Engineer: The binder covers a largely helical surface on 2,4-dihydroxyhept-2-ene-1,7-dioic acid aldolase from Pannonibacter.

The target sequence is: MTTETTTLPTRRCIVETEKASRYLQQLCKHFQHKIPAEFDTEQGKITFPMGVCTLKAEGTRLTMDVTAADSAALDRLQDVVGSHFIRFAFREPQELSWQAA

The starting nanobody is: QLQLVETGGGLVKPGGSLRLSCVVSGFTIRIYAMAWVRQAPGKELEWVSTISGYGGRTYYEDSVRGRFTISTDNAKNTLYLQMSSLKPEDTAVYYCARDPEGLFDRIEWLDPWGQGTQVTVSS

Computed backbone of the complex, before any changes:
């Protein structure tokens, strides 16, 4: 029986949009004044109290990863990141799907 | 005009139940986290419960878990708190509030707030 506990669990959401870089920057910029966030046009990292969100914009692909200590913290991060994305993307209604990465 | 109006408070004996309502106008509660916060006499504000806007997950402070249930009726733009097995320690003014960031442990980020409804649990 083998236990792997050296890495924190991550969940991933991938969104296809021509505005991938714009949403990445908008999300990071929104949080930057309240919690640690760093970003450029292609990558971002937001350090929430319960975990970390990393973002990557590759052409029309936006990848959002949330990493946290447990399922409860991951659920909170998904809710926070997802709800903000949905509000920013109001002109492109989306249903977000989060998968174990 | 953003407006949140709490109702349903009152006097109840220990072990009793109450249902609080918060009718919201000016924004759609479906896309925001919504919270209940309470303040007992002479005490600081205490977060009670949150329901997330997207996904509908619910979160509770430890002392109310299993006794209180937060819910919404999105068609009526209304937030609820069903309280059961009430204790004298639950006596407080109860406020509903919007949590725009969804980081419900941060009472300082809640905006806007309702005016509150009094709940008194006494023999």
């Amino acid at each position: 029986m083998t236990t792997e506990t050296t890495t924190l669990p991550t969940r991933r959401c991938i969104v296809e949009t021509e505005k991938a870089s714009r949403y990445l920057q908008q999300l990071c910029k929104h949080f930057q004044h309240k919690i640690p966030a760093e970003f450029d046009t292609e990558q971002g990292k937001i350090t929430f109290p319960m975990g970390v969100c990393t973002l990557k914009a590759e052409g029309t692909r936006l990848t959002m990863d949330v990493t946290a200590a447990d399922s409860a913290a991951l659920d909170r991060l998904q809710d926070v990141v997802g709800s903000h994305f949905i509000r920013f993307a109001f002109r492109e209604p989306q249903e977000l799907s989060w998968q174990a990465a | 005009q953003l407006q949140l109006v709490e109702t349903g408070g009152g006097l109840v004996k220990p072990g009793g139940s109450l249902r609080l309502s918060c009718v919201v106008s000016g924004f759609t509660i479906r896309i925001y986290a919504m919270a209940w916060v309470r303040q007992a006499p002479g005490k600081e504000l205490e977060w009670v419960s949150t329901i997330s806007g997207y996904g509908g997950r619910t979160y509770y402070e430890d002392s109310v878990r299993g006794r209180f249930t937060i819910s919404t009726d999105n068609a009526k733009n209304t937030l609820y708190l069903q309280m059961s097995s009430l204790k004298p320690e639950d006596t407080a003014v109860y406020y509903c509030a919007r949590d725009p960031e969804g980081l419900f442990d941060r009472i300082e980020w809640l905006d806007p707030w309702g005016q509150g409804t009094q709940v008194t649990v006494s023999s």

What does that surface offer?

Analyst: The target presents charged Lys34, Arg76, Asp79 and Arg87, alongside His30, His84 and hydrophobic Phe48, Val80 and Ile86. The binder meets it with all three CDR loops. Numbering is sequential along each chain, without an antibody scheme. All structures and binding outcomes here are computed rather than measured.

Engineer: Take R30Y, P100S and E101N together. Binder Arg30 has no lasting contact. In CDR3, Pro100's backbone hydrogen-bonds to target Arg87, while Glu101 hydrogen-bonds to target His30 and His84 and forms a salt bridge with Lys34. Is this a worse binder than the start?

Analyst: Yes, it is predicted to bind worse. No reliable pose emerges, and the effects of the substitutions cannot be separated. The start remains the running best.

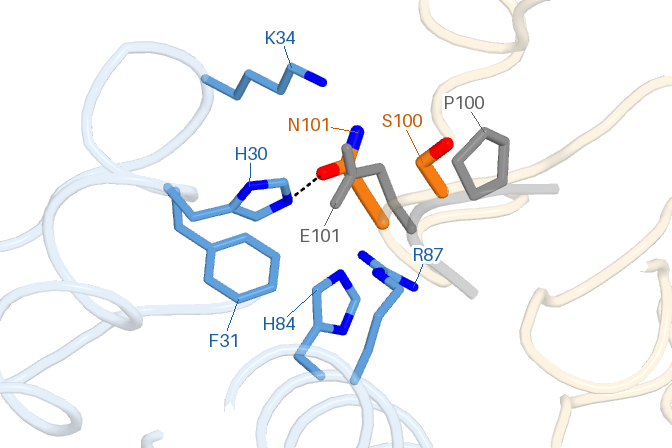
E101N and P100S near target His30, Lys34 and Arg87, with old side chains gray, new ones orange and target residues blue. The close-ups each come from a single predicted structure, whose polar contacts are dashed; the description keeps to bonds found in a majority of the models.

Engineer: Does E101R alone, replacing the glutamate paired with target Lys34, leave affinity intact?

Analyst: No, predicted affinity drops sharply, and the binder's placement becomes uncertain. A positive arginine beside that lysine probably turns attraction into repulsion.

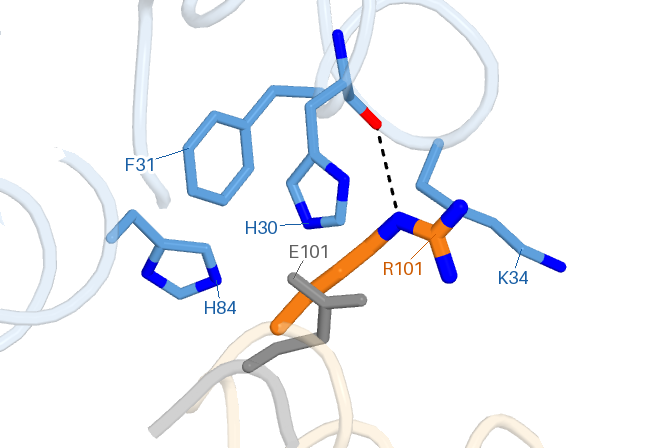
E101R beside target His30, Lys34 and His84.

Engineer: In CDR2, Tyr59 rests against target Arg76 and hydrogen-bonds to Asp79. Is Y59F likely to strengthen binding?

Analyst: No, it is expected to weaken it, with no dependable pose. Phenylalanine keeps the ring but lacks the hydroxyl, which suggests that the hydrogen bond matters.

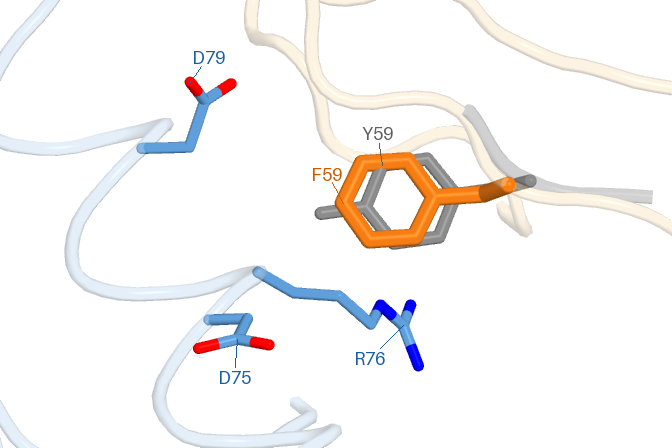
Y59F beside target Asp75, Arg76 and Asp79.

Engineer: How does Y59L, removing both that ring and its hydroxyl, alter the interaction?

Analyst: The modelled interaction is diminished, and its geometry is unclear. Leucine is hydrophobic but probably cannot make up for the bond to target Asp79.

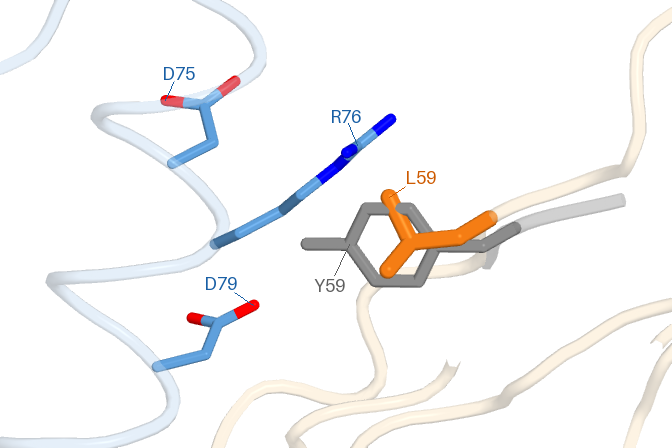
Y59L near target Arg76 and Asp79.

Engineer: What does Y59W, putting a larger aromatic against those same residues, do to the strength of the complex?

Analyst: It weakens the predicted complex, leaving no convincing pose. Tryptophan can donate a hydrogen bond, but its donor presumably sits in the wrong place.

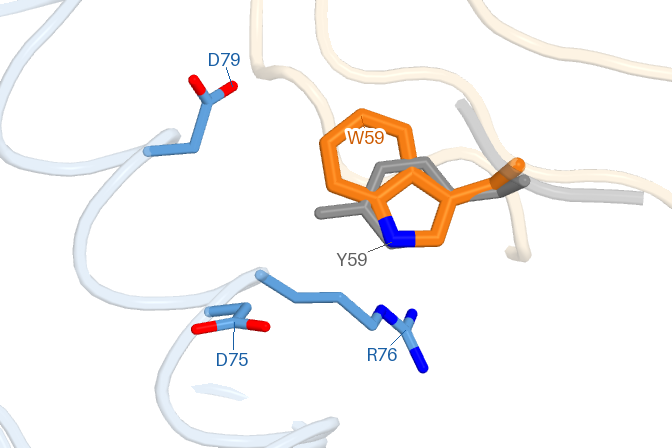
Y59W with target Asp75, Arg76 and Asp79.

Engineer: Consider P100S, E101I and G102M in CDR3. Pro100 bonds to target Arg87, Glu101 engages target His30, Lys34 and His84, and Gly102 only grazes target Val80. How would you characterise their impact on the bound state?

Analyst: The computed bound state is stabilised, and this design becomes the running best. Ser100's backbone hydrogen-bonds to target His30, His84 and Arg87. Ile101 lies against target His30, Phe31 and Lys34, and Met102 covers target Asp79, Val80 and His84. Binder Leu103 gains target Pro49, while binder Ser52 loses its packing, and Arg57 its salt bridge, with target Asp79. Filling the space beside glycine may help, but no substitution can take sole credit.

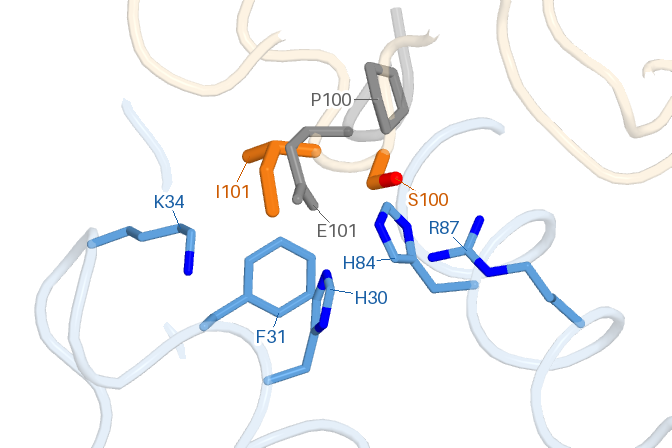
E101I and P100S among target His30, Phe31, Lys34, His84 and Arg87.

Engineer: On that background come Y32R, S100G and F104Y. Tyr32 in CDR1 touches target Arg87, Ser100 makes those backbone bonds, and Phe104 in CDR3 meets target Arg76. Does this design bind worse than the running best?

Analyst: Yes, far worse in the prediction, with no trustworthy pose. Repulsion from target Arg87 or a looser loop could contribute, though neither is isolated.

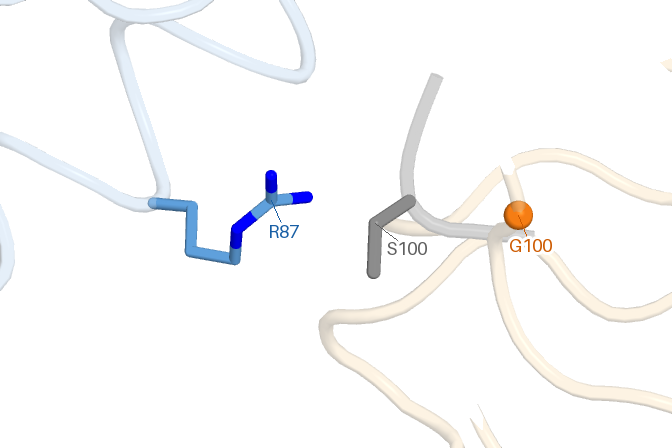
S100G near target Arg87, with the variant laid onto the earlier design's pose.

Engineer: Do Y54W, S100W and M102T leave affinity intact? Tyr54 in CDR2 contacts target Ile86, while binder Ser100 and Met102 both reach target His84 and its neighbours.

Analyst: No, computed affinity falls steeply, and the pose is unresolved. Two bulky rings may crowd the interface, or threonine may lack methionine's reach.

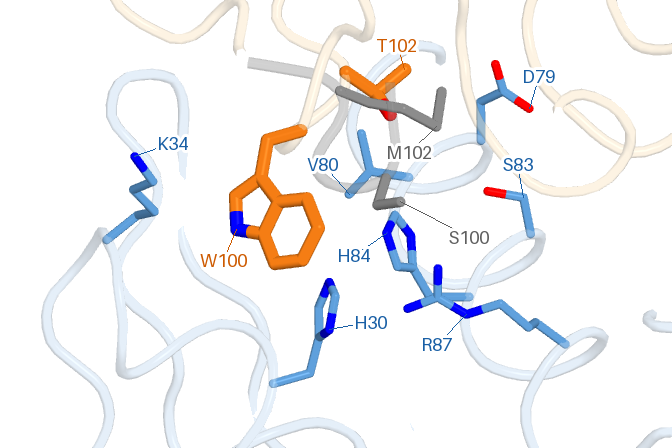
M102T and S100W near target His30, Val80, His84 and Arg87.

Engineer: Is F104Q, replacing the ring against target Arg76, likely to strengthen binding?

Analyst: No, the prediction is weaker binding. Gln104 only brushes that arginine, suggesting that a flat aromatic face supports it better than a flexible amide.

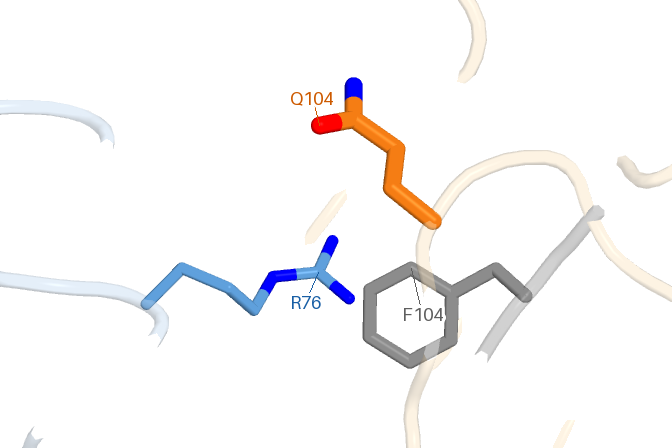
F104Q beside target Arg76.

Engineer: Binder Ile101 lies against target His30, Phe31 and Lys34. How does I101N alter the interaction?

Analyst: The predicted interaction is enhanced, so I101N joins the running best. Asn101 hydrogen-bonds to target His30 and still touches Lys34. Binder Leu103 trades target Pro49 for Ile35 and Phe48, and binder Phe104 gains target Met50. A small neutral amide seems to suit this polar spot and may help the neighbouring loop settle. Asparagine also appears here in the first design, so a losing combination need not condemn each member.

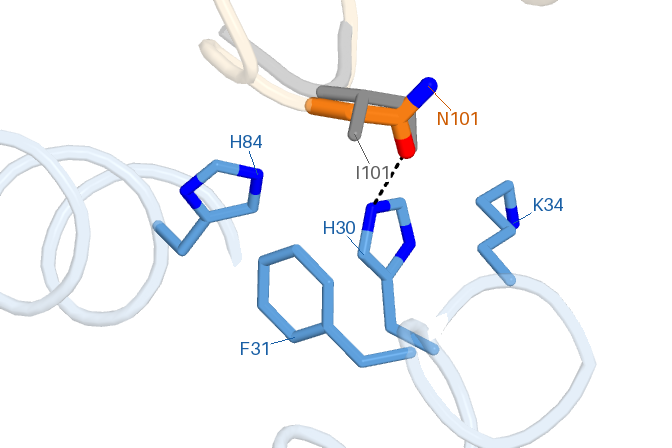
I101N among target His30, Phe31, Lys34 and His84.

Engineer: Binder Tyr54 now rests on target Ser83, Ile86 and Arg87. What does Y54R do to the strength of the complex?

Analyst: It greatly weakens the modelled complex. Arg54 retains only target Ile86, and CDR3 loses target Ile35 and Met50. Lost ring packing and a positive charge near target Arg87 are plausible causes.

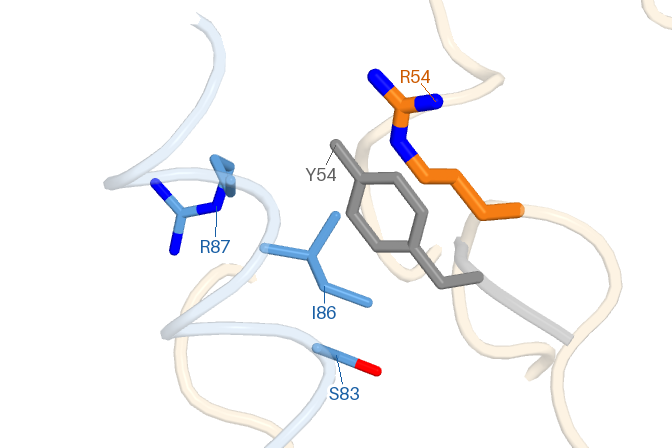
Y54R beside target Ser83, Ile86 and Arg87.

Engineer: Y59S shortens the side chain that meets target Arg76 and Asp79 but keeps a hydroxyl. What is its impact on the bound state?

Analyst: The predicted bound state is strongly destabilised, with no clear pose. Serine is probably too short. Taken with the other replacements, this suggests the position needs tyrosine's ring and hydroxyl together.

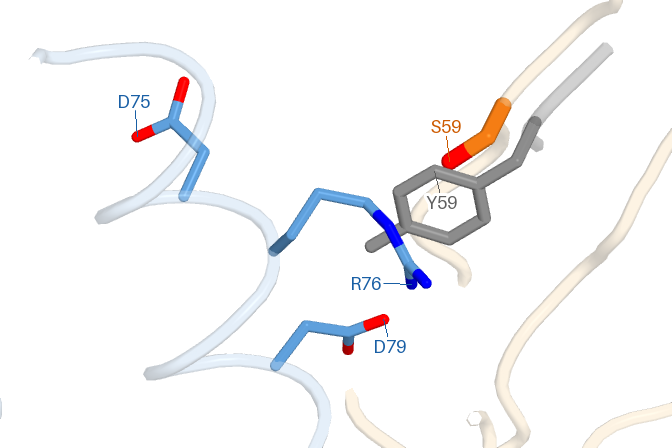
Y59S near target Asp75, Arg76 and Asp79.

Engineer: Take I31G, N101E and F104Y. Ile31 in CDR1 touches target Arg87, Asn101 meets target His30 and Lys34, and Phe104 contacts target Met50, Arg76 and Val80. Is this a worse binder than the running best?

Analyst: Yes, it is expected to bind far worse. Without a reliable placement, the contacts cannot explain which substitution is responsible.

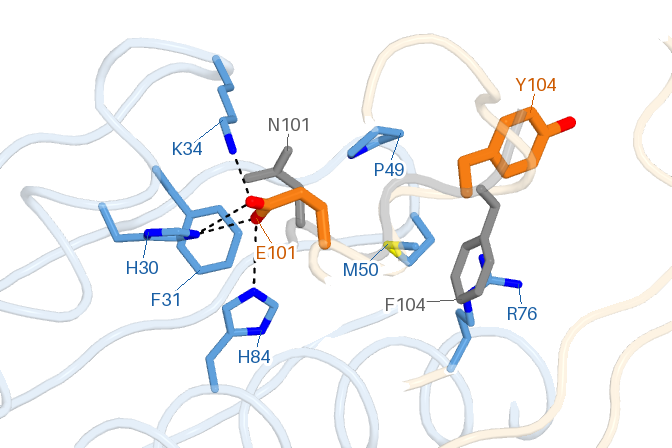
N101E and F104Y near target His30, Lys34, Met50 and Arg76.

Engineer: Binder Met102 spans target Asp79, Val80 and His84. Does M102N leave affinity intact?

Analyst: No, predicted affinity drops greatly. Asn102 hydrogen-bonds to target Asp79 and keeps Val80 but loses His84. Binder Leu103 gains target Val80, yet Ser100's bond to target His30 disappears, as do CDR3's contacts with target Ile35 and Met50. The new hydrogen bond apparently cannot repay the lost nonpolar packing.

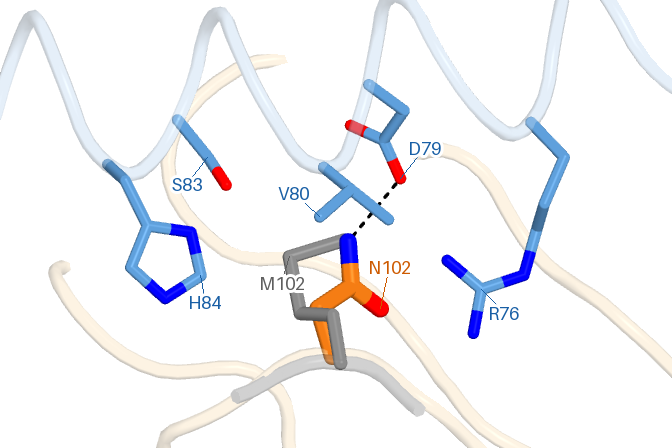
M102N beside target Asp79, Val80 and His84.

Engineer: Are I31W, S100W and W109D likely to strengthen binding? Ile31 touches target Arg87, Ser100 bonds to target His30, His84 and Arg87, and Trp109 in CDR3 leans on target Lys34.

Analyst: No, they are predicted to weaken it. Trp31 contacts target Ile86, Arg87 and Phe90, and Asp109 forms a salt bridge with target Lys34. Trp100 lies against target His30 but keeps a backbone bond only to His84. Binder Asn101, Leu103 and Phe104 also lose contacts, so disturbance of CDR3 may outweigh the gains.

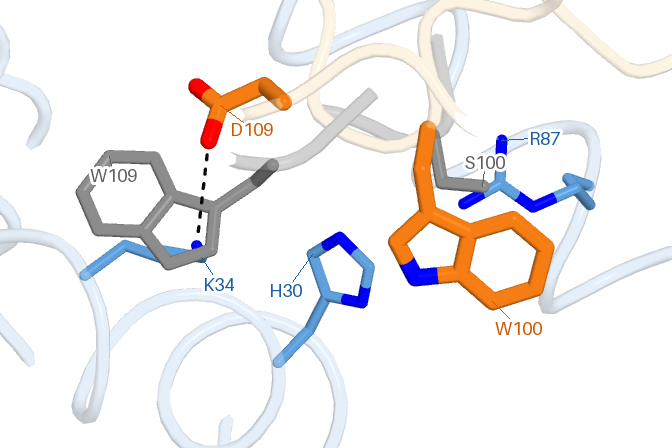
S100W and W109D near target His30, Lys34 and Arg87.

Engineer: How does Y54Q, replacing the ring on target Ser83, Ile86 and Arg87, alter the interaction?

Analyst: The computed interaction is diminished. Gln54 touches only target Ile86. Since glutamine is neutral, losing the ring seems costly in itself, and charge may explain arginine's larger penalty.

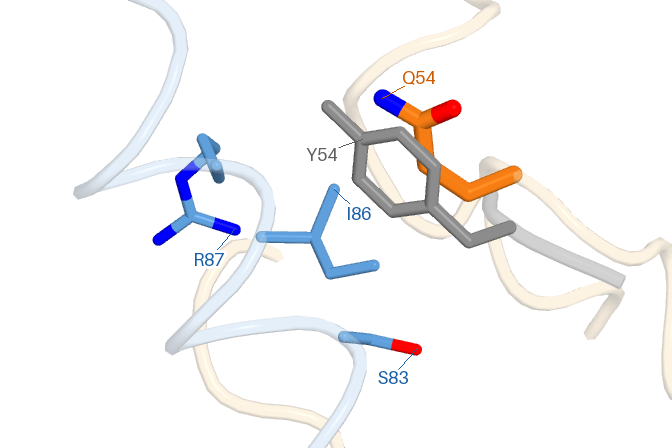
Y54Q with target Ser83, Ile86 and Arg87.

Engineer: What does M102V, replacing the methionine across target Asp79, Val80 and His84, do to the strength of the complex?

Analyst: It weakens the predicted complex severely, leaving the pose uncertain. Valine is short and branched, so hydrophobicity without reach appears insufficient.

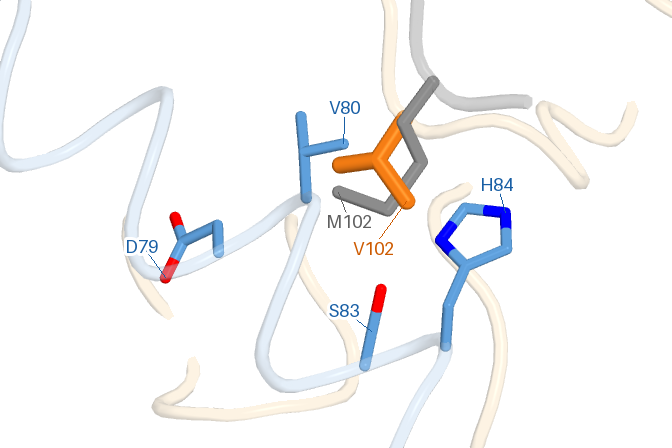
M102V near target Asp79, Val80 and His84.

Engineer: Asp105 in CDR3 pairs with target Arg76 in the starting design but has no persistent contact in the running best. How would you characterise the impact of D105P on the bound state?

Analyst: The modelled bound state is greatly stabilised, making this the running best. Pro105 has no lasting contact either, but binder Phe104 gains a backbone hydrogen bond to target Arg76 while losing target Met50. Proline may hold the loop in a shape that presents that backbone.

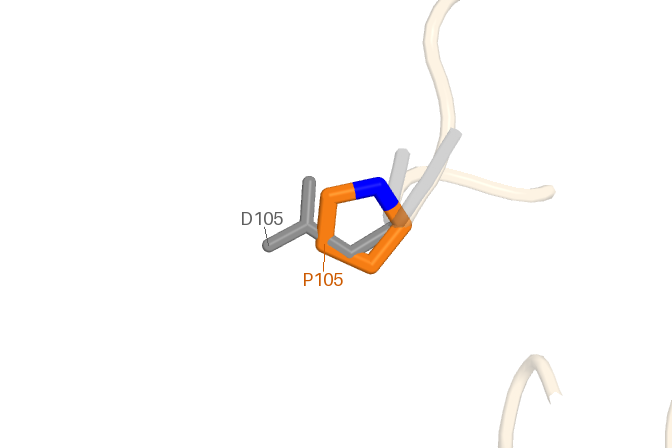
D105P, with no target residue close enough to draw.

Engineer: Which design is best overall?

Analyst: The one carrying P100S, E101N, G102M and D105P relative to the start. It is predicted to bind far better, with a confidently modelled interface.

Its sequence is: QLQLVETGGGLVKPGGSLRLSCVVSGFTIRIYAMAWVRQAPGKELEWVSTISGYGGRTYYEDSVRGRFTISTDNAKNTLYLQMSSLKPEDTAVYYCARDSNMLFPRIEWLDPWGQGTQVTVSS

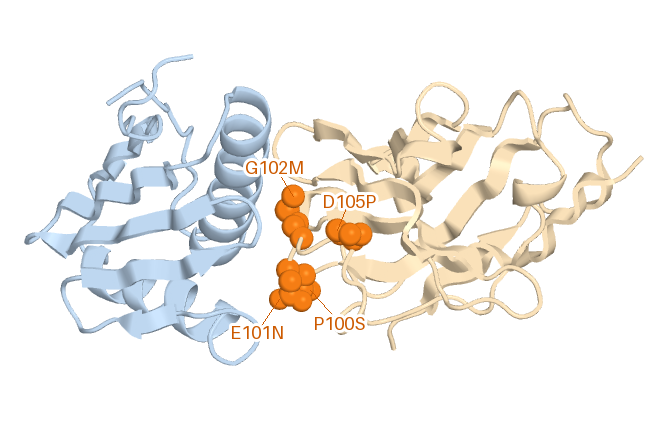
The whole final complex, with the target pale blue, the binder pale orange and side chains that differ from the start as orange spheres.

Engineer: What does this target want from a binder?

Analyst: In CDR2, the predictions favor Tyr54 against target Ser83 and Ile86, and Tyr59 bridging target Arg76 and Asp79. In CDR3, they favor neutral, polar Asn101 at target His30, long, nonpolar Met102 across target Val80 and His84, aromatic Phe104 on target Arg76, and Pro105, probably for loop shape.

The best design also uses Ser100's backbone bonds, Ile31 and Tyr32 against target Arg87, Leu103 against target Ile35 and Phe48, and Trp109 against target Lys34, though none of these is varied alone. The predictions disfavor arginine at binder positions 54 and 101, shorter side chains at 102, glutamine in place of the rings at 54 and 104, and every replacement tried for Tyr59.